User: The target is methionyl-tRNA formyltransferase from Actinomycetes.

Target sequence: MGLRVALVSFRADLFVSLQAGCRAAGHEIVLCAVGRSSRPGGRATAGIGAKVSDVVPVMPTGVDLLLPGDVDGLVNALRGYRVDVVVVCGFSWRVPTIALAAAGLGFINIHASLLPRYRGPAPVQWALRNGDPDIGLTAHWMDERIDTGNVIVQRGGIPLPEYVTFDGLWPMLGPEIERLVADALDRAASGSRGEPQDESQATYAGALEEAYSYIDWSRPARSVHNQVRTFYFGAGIAGPFAELDGRWVRVVRTRLEPGPGVRVQCADEPIWITEAEPAAPPR

Starting binder: MSFYYPLDSVDDDEILEEAYDIFKAYWNGKITKEEAKELLRERGIDDEDIEYLMALYWSGLLPIILR

Predicted structure:
């Protein structure tokens, strides 16, 4: 059964991956949308011009791009285009029930963890912090609650480079997102309601606490390395900071094997700082 | 993949852009953490929402919401 699909995202590379998944499963893309405000009815965000400029060139030929203004506008578009299912990867609105119901089957969200692990805004950062050997992706039905809807399909065992940034992650995940979306849409087309999440296994990937911005050399070397990797991922986040020879630095890269760099003894083993910059922590 | 909790004390999106600029000033050492919080309190944002906005900033998600 061919579904009429709307795609919602915020990046050109993600739109390319979502399109590829939709096409691979043989479904029709009838609408694309990009968020223009942080909340329904809100003013346009400062970055909307750049975002539109980035995504317009990769829109499917002949497919309209919607910049939804409010819930009513979104509902009217979903009904007017006769959307069966919305696939979401990066949308800031909490989607109310009236909009969820405006698509015939509902909304499918793509989340960068094996839900219910790492619900919330920072799944990859917490996976790096915890030293997980790999990450996963989940496609799940949306409900009004966040990251809690029924799971349609998951793909795990996805290795990360030793260092990766937020902007580098999404193109790297493109083939996995494509496969996940294709599988999720085929299951939705076959009438899958997904499976409820096991609440006893839920964890929350929220804000990093302020103390985590500081390196504690009395911790294991691997824990310090994972801390450095976590901040490397979130480029633009303060830290991690250390005071070396009376001067504050931001530690950008470390390695656990002997080599070039500044050697610092941790609780168990040494670590080598291979890249750092002068920086004082914010007060 | 991204979502946005309603911020009960935030009345329009202009405040989200101000929060980003205020936290950026904090990040760059131009103001203290408490000064950043006070600036947001002066705009009517309660402490729970301030903490959530700070979480979005630290997660790298606030720039995405504002894009």
């Amino acid at each position: 059964m061919g579904l009429r699909v709307a795609l919602v995202s915020f990046r050109a590379d993600l739109f390319v991956s979502l399109q590829a998944g939709c096409r691979a499963a043989g479904h029709e893309i009838v609408l694309c949308a990009v968020g223009r405000s942080s909340r329904p009815g809100g003013r346009a965000t400062a970055g909307i011009g750049a975002k539109v400029s980035d995504v317009v060139p990769v829109m499917p030929t002949g497919v309209d791009l919607l910049l939804p203004g409010d819930v009513d506008g979104l509902v009217n578009a979903l009904r007017g285009y006769r959307v069966d299912v919305v696939v979401v990867c990066g949308f800031s609105w909490r989607v109310p029930t009236i909009a969820l119901a405006a698509a015939g089957l509902g909304f499918i969200n793509i989340h960068a963890s094996l839900l219910p692990r790492y619900r919330g805004p920072a799944p990859v950062q917490w996976a790096l912090r915890n030293g997980d050997p790999d990450i996963g992706l989940t496609a799940h039905w949306m409900d009004e609650r966040i990251d809690t809807g029924n799971v349609i399909v998951q793909r795990g065992g996805i290795p990360l480079p030793e260092y990766v940034t937020f902007d580098g992650l999404w193109p790297m995940l493109g083939p996995e997102i494509e496969r996940l979306v294709a599988d999720a849409l085929d299951r939705a087309a076959s009438g899958s309601r997904g499976e409820p999440q096991d609440e006893s296994q839920a964890t929350y990937a929220g804000a990093l606490e302020e103390a985590y911005s500081y390196i504690d050399w009395s911790r294991p070397a691997r824990s310090v390395h994972n801390q450095v990797r976590t901040f490397y991922f979130g480029a633009g986040i303060a830290g991690p900071f250390a005071e070396l020879d009376g001067r504050w630095v931001r530690v950008v890269r470390t390695r656990l094997e002997p080599g070039p760099g500044v050697r610092v003894q941790c609780a168990d083993e040494p670590i080598w700082i291979t890249e750092a910059e002068p920086a004082a922590p914010p007060r | 993949m991204s979502f946005y909790y309603p911020l009960d004390s935030v009345d329009d999106d202009e405040i989200l852009e101000e929060a980003y600029d205020i936290f950026k000033a904090y990040w760059n050492g131009k103001i203290t953490k408490e000064e950043a919080k006070e600036l947001l309190r002066e705009r009517g944002i309660d402490d729970e929402d301030i903490e959530y906005l700070m979480a979005l900033y630290w997660s790298g998600l606030l720039p995405i919401i504002l894009r």

Every structure and effect here is predicted, and none comes from a binding measurement.

Is Asp12→Gln in the binder predicted to be tolerated without loss of affinity?

Model: No, predicted affinity falls. Asp12 sits in a loop and only grazes the target's Arg39, and the mutant cannot be placed reliably. Losing a negative charge near arginine may weaken their attraction. The starting design remains the baseline.

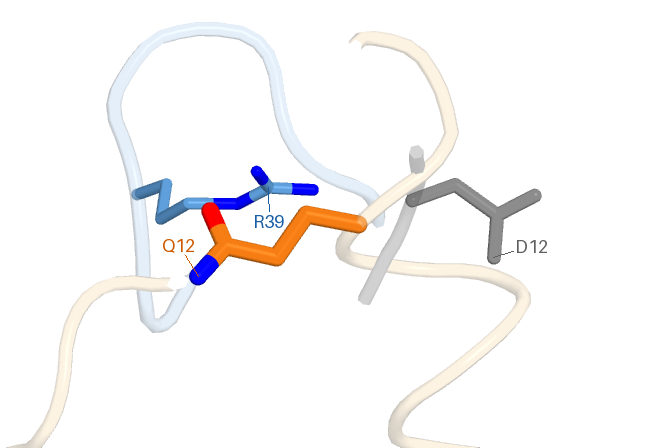
Asp12→Gln overlaid on the earlier pose near Arg39, with the old side chain gray, the new one orange and target residues blue. Throughout, dashed lines are the polar contacts of just the one model drawn; the text counts only contacts that most of the models share.

User: Is the Trp58→Phe + Ile64→Ala mutant expected to bind more tightly than the baseline?

Model: Yes, it is expected to bind more tightly, and it becomes the baseline. In helix 3, Trp58 rests on the target's Ala238, whereas Phe58 packs against Gln125, Leu208, Thr230 and Phe231, its backbone hydrogen-bonding to Gln125. The smaller ring may fit this partly hydrophobic patch better. In helix 4, Ala64 keeps the contact with target Phe166 and adds a backbone hydrogen bond to Lys51.

The binder also shifts: its Phe3 gains contacts with target Leu14, Cys89 and Gly90, while its Met1 loses hydrogen bonds. Neither change can be credited alone.

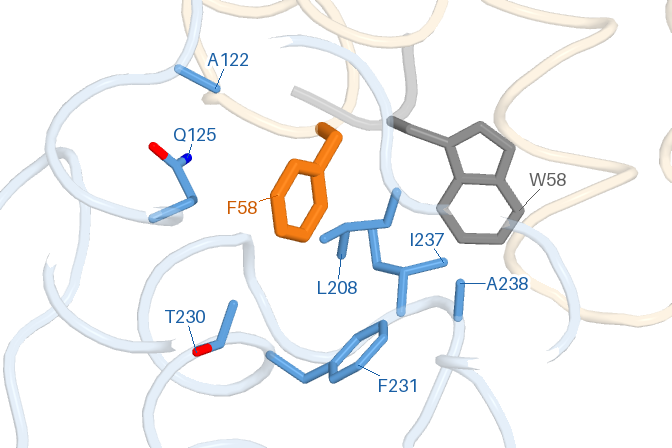
Trp58→Phe among target Gln125, Leu208, Thr230, Phe231 and Ala238.

User: Would Phe3→Tyr + Ala55→Met loosen the predicted grip?

Model: Yes, greatly, and no dependable pose emerges. Phe3, in the N-terminal loop, nestles against the target's Leu14, Cys89, Gly90 and Trp170. Ala55, in helix 3, lies against target Pro121, Gly206 and Ala207. A hydroxyl may be unwelcome at the first site, or a long side chain at the second.

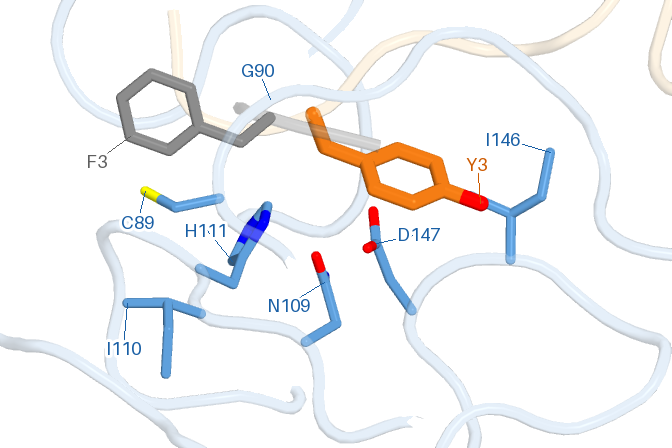
Phe3→Tyr with target Cys89, Gly90, Asn109 and Ile110.

User: Is Tyr26→His + Lys33→Ile predicted to be the better binder?

Model: No, it is predicted to be far worse, with its position on the target uncertain. Tyr26 in helix 1 brushes the target's Glu210 and Ser213, and Lys33 in helix 2 packs against Glu210. Removing a positive charge beside that glutamate could hurt, although such sparse contacts hardly explain so large a drop.

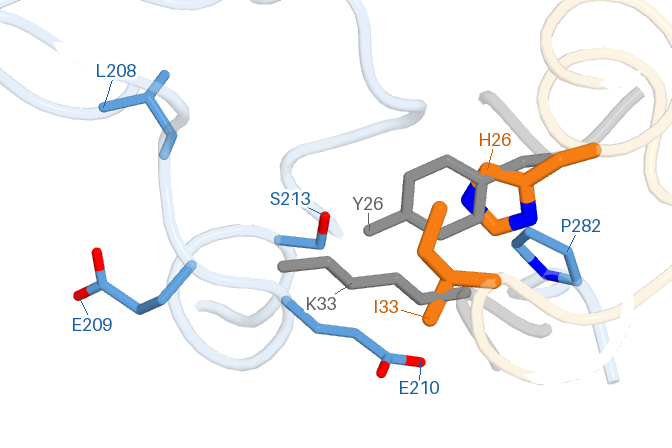
Tyr26→His + Lys33→Ile near target Glu210 and Ser213.

User: Does predicted affinity hold up under Ser2→Asp?

Model: No, it declines. Ser2, in the N-terminal loop, lightly touches the target's His111, Gly120, Pro121 and Pro123, while Asp2 packs on Pro123 and Trp170. The binder's Tyr4 and Tyr5 gain contacts, but its Phe3 loses target Leu14 and a backbone hydrogen bond to Gly90. A charge in these nonpolar surroundings may unsettle the loop.

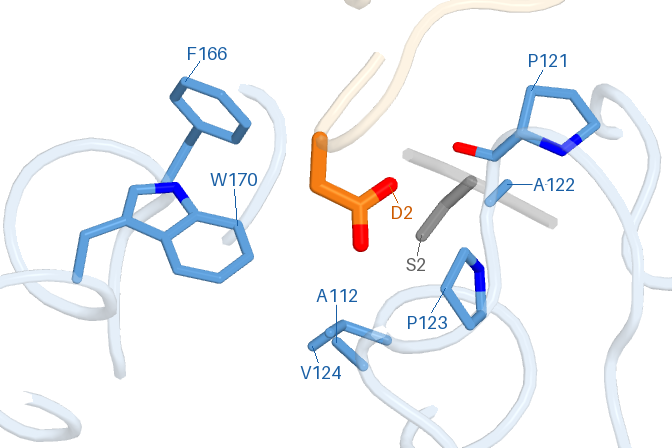
Ser2→Asp near target Pro121, Pro123 and Trp170, with the old binder overlaid on the new pose.

User: Does Asp13→Ile + Ala55→His bind more tightly in the predictions?

Model: No, predicted binding is much weaker, and there is no trustworthy pose. Asp13 in helix 1 packs on the target's Gly42 and Arg43 and hydrogen-bonds to the Arg43 backbone, which an isoleucine side chain cannot do. Histidine again puts bulk where Ala55 meets target Pro121, Gly206 and Ala207. Either could be responsible.

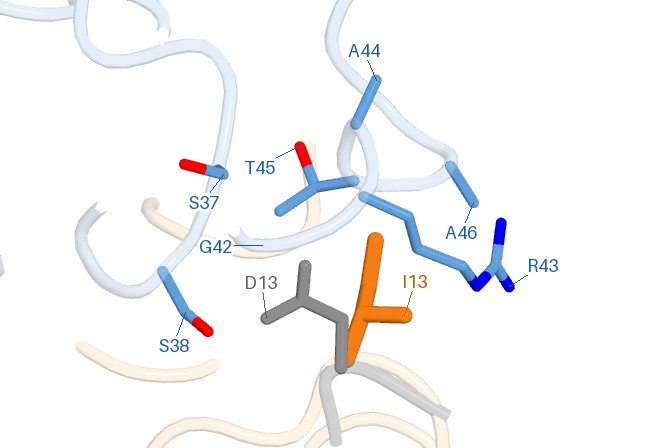
Asp13→Ile overlaid on the earlier pose beside target Ser38, Gly42 and Arg43.

User: If Val10→Asp + Lys24→Ile were made, would it be expected to lose grip?

Model: Yes, its predicted grip loosens sharply, leaving the pose unresolved. Val10, in a loop, hydrogen-bonds to the target's Arg39 through its backbone, and Lys24 in helix 1 has no lasting target contact. These contacts don't explain the loss, which might instead reflect the binder's own shape.

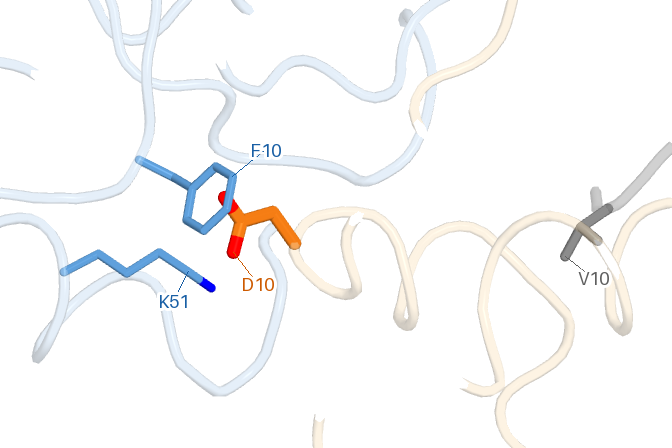
Val10→Asp overlaid on the earlier pose near target Phe10 and Lys51.

User: Is Leu66→Tyr predicted to improve on the baseline?

Model: No, it is predicted to be much worse and cannot be positioned with confidence. Leu66 in helix 4 packs on the target's Thr45 and forms a backbone hydrogen bond with Gly47. A larger, stiffer side chain may not fit so close to that target loop.

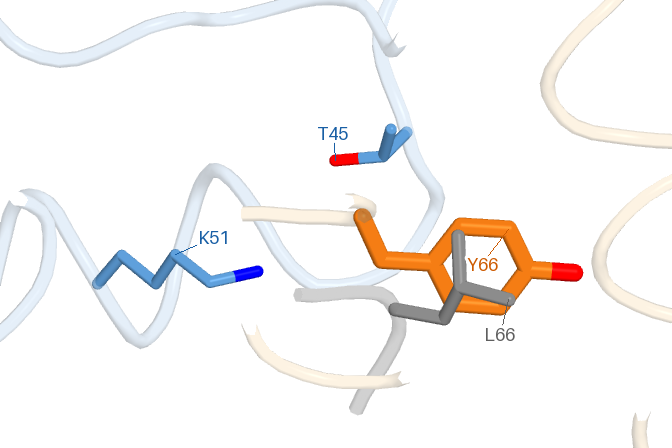
Leu66→Tyr overlaid on the earlier pose near target Thr45 and Lys51.

User: Is Phe58→Met + Ser59→Phe tolerated, going by predicted affinity?

Model: No, predicted affinity drops steeply, and no convincing complex forms. Phe58 packs against the target's Gln125, Leu208, Thr230 and Phe231, Ser59 lies against Ala122, and both hydrogen-bond to Gln125 through their backbones. Methionine may fill the ring's place poorly, or Phe59 may push helix 3 away.

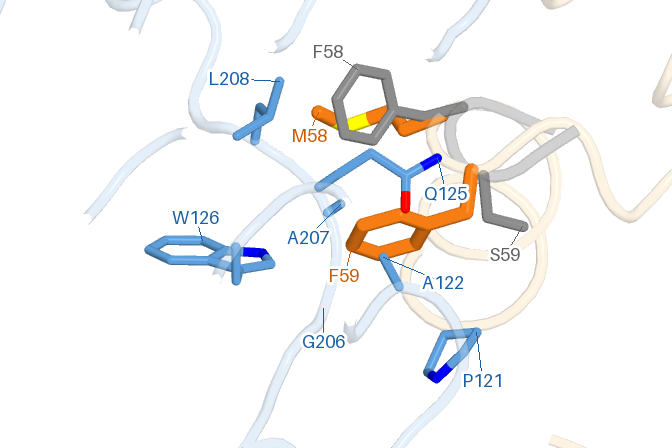
Phe58→Met + Ser59→Phe overlaid on the earlier pose near target Ala122, Gln125 and Leu208.

User: Is Lys30→Glu + Leu61→Trp modelled as binding more tightly?

Model: Yes, it is modelled as tighter, and both changes join the baseline. Loop position 30 keeps its backbone hydrogen bond to the target's Arg283. In helix 4, Leu61 touches target Phe10 and Phe166, and Trp61 adds Gly90 and Trp170. Elsewhere, binder Glu35 gains a salt bridge with Arg283, while binder Tyr5 loses contact with Gly90 and Phe91.

A broad ring plausibly suits this aromatic cluster, and a negative charge may suit the arginine, but their contributions cannot be separated.

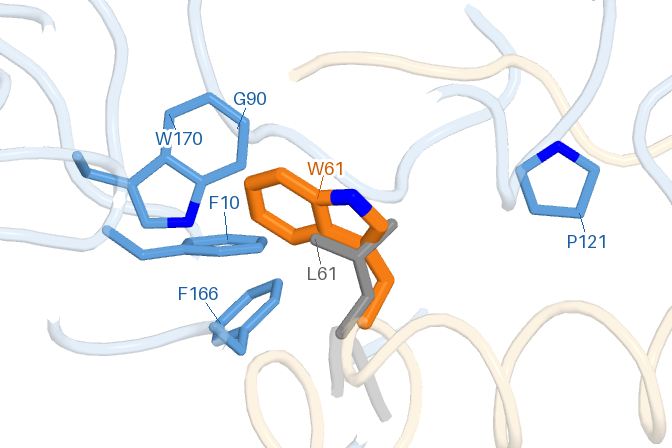
Leu61→Trp among target Phe10, Gly90, Phe166 and Trp170.

User: Would Trp27→Phe be expected to lose grip?

Model: No, its predicted grip tightens, making it the new baseline. Trp27 in helix 1 packs on the target's Leu208, Phe231 and Ile237 and has a backbone hydrogen bond with Ala238. Phe27 keeps only Phe231 and Ile237.

The benefit may be indirect, with the smaller ring letting the binder settle differently. Binder Ser2 gains target Pro121, and binder Tyr4 gains Phe91 and a hydrogen bond to the Trp93 backbone, although binder Asp13 gives up a salt bridge with Arg39.

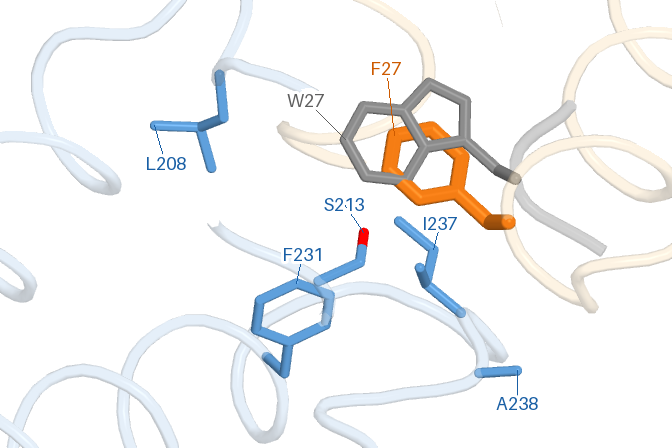
Trp27→Phe beside target Leu208, Phe231, Ile237 and Ala238.

User: Is Glu51→Met predicted to make a better binder?

Model: No, it is predicted to be worse. Either side chain at this helix 3 position only skims the target's Ala207, so local contacts offer no explanation. The pose shifts, and although binder Ala64 and Ile65 gain contacts, Met1 leaves target Phe166 and Ser2 leaves Pro121.

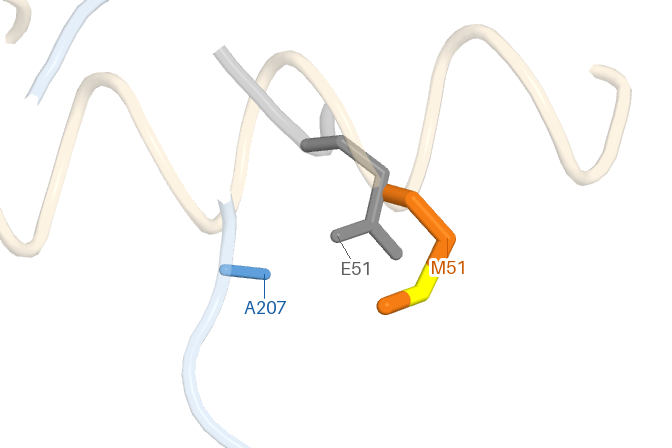
Glu51→Met next to target Ala207.

User: Can the binder take Pro6→Val + Lys33→Phe without losing predicted affinity?

Model: No, predicted affinity is reduced. Pro6, in the N-terminal loop, packs on the target's Trp93, Arg94 and Ile146, but Val6 reaches only Ile146. Phe33 keeps the packing and backbone hydrogen bond with target Glu210, without lysine's charge. The pose moves, again costing binder Met1 and Ser2 contacts. Proline's rigidity may help hold the loop, though the change at 33 could also matter.

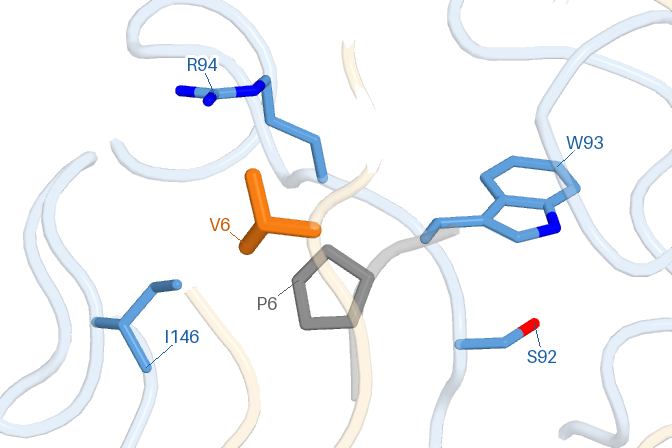
Pro6→Val near target Trp93, Arg94 and Ile146.

User: Is Lys33→Phe + Met54→Ile expected to bind more tightly?

Model: No, it is expected to bind far less tightly. This time Phe33 packs on the target's Glu210 without the hydrogen bond. Ile54 in helix 3 touches target Ala207, as methionine does. Farther away, binder Tyr4 loses target Phe91 and Val95, and binder Tyr5 loses Phe10. The lost charge may contribute, or the branched isoleucine may strain the helix.

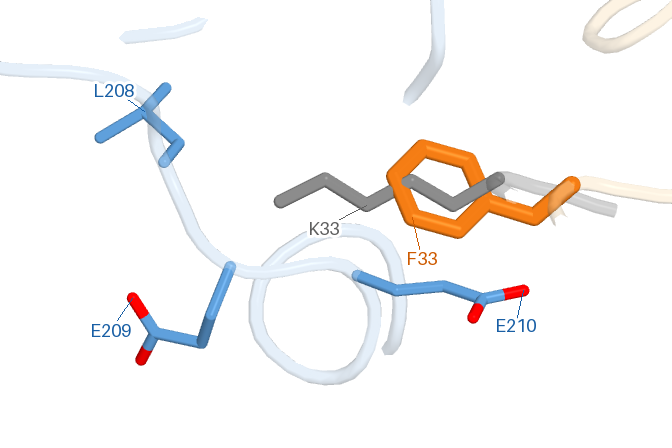
Lys33→Phe beside target Leu208, Glu209 and Glu210.

User: Would Leu7→Gly + Glu51→Val weaken the modelled grip?

Model: Yes, the modelled grip is far looser, with no reliable placement. Leu7 forms a backbone hydrogen bond with the target's Ser92. Glycine could make that bond too, but may leave the loop too flexible. Glu51 hardly meets target Ala207, yet replacing it alone is already unfavorable with methionine, so valine may share the blame.

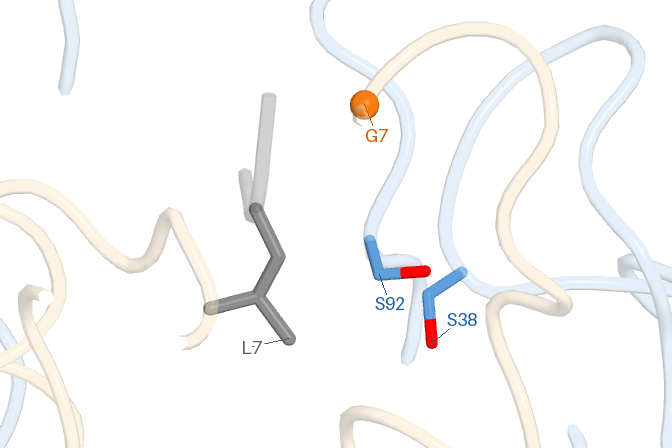
Leu7→Gly overlaid on the earlier pose near target Ser38 and Ser92.

User: Is Tyr5→Gln + Asp8→Gly predicted to be the better binder?

Model: No, it is predicted to be comparable, and the baseline stays. In the N-terminal loop, Tyr5 packs on the target's Phe10, Gly90, Phe91 and Ser92, whereas Gln5 lies against Gly120 and Pro121 and hydrogen-bonds to Asp147. Gly8 loses aspartate's salt bridge with target Arg94 and the backbone hydrogen bond to Arg39. New hydrogen bonds from binder Ser2 to target His111 and Asp147 may help offset these losses.

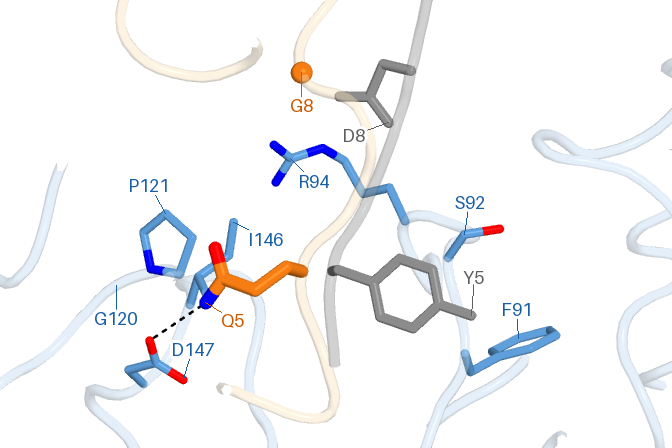
Tyr5→Gln + Asp8→Gly near target Phe91, Arg94, Pro121 and Asp147.

User: Which design is best overall, and what does this target want?

Model: The best carries Trp27→Phe + Lys30→Glu + Trp58→Phe + Leu61→Trp + Ile64→Ala. It is predicted to bind far better than the starting design, with a confidently modelled interface.

Final binder: MSFYYPLDSVDDDEILEEAYDIFKAYFNGEITKEEAKELLRERGIDDEDIEYLMALYFSGWLPAILR

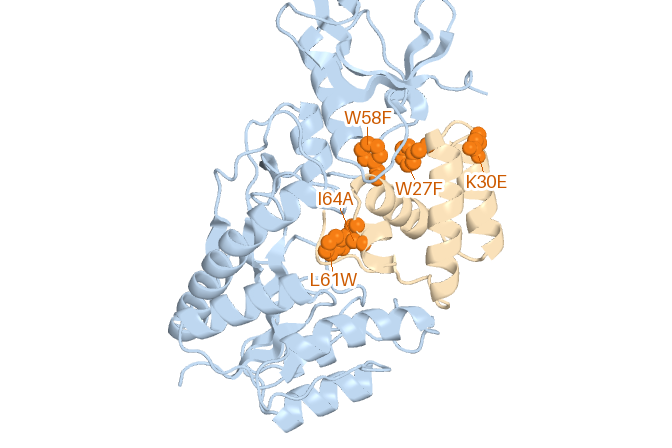
The whole final complex, with the target pale blue, the binder pale orange and side chains that differ from the start as orange spheres.

The predictions favor well-sized aromatic side chains on the binder: phenylalanine rather than tryptophan at 27 and 58, against target Phe231 and Ile237, and tryptophan at 61, among target Phe10, Phe166 and Trp170. Only the preference at 27 is tested in isolation.

They also favor a binder loop with Phe3, Tyr4 and Pro6 lying along target residues 89–95, though positions 5 and 8 can change together. Binder Asp12 and Glu14 form salt bridges with target Arg43, and Asp13 hydrogen-bonds nearby. Paired changes suggest keeping binder positions 55, 59 and 64 small, and Lys33 beside target Glu210.

The predictions disfavor aspartate at binder position 2, glutamine at 12, methionine at 51 and especially tyrosine at 66, so even a residue with few contacts is not necessarily free to change.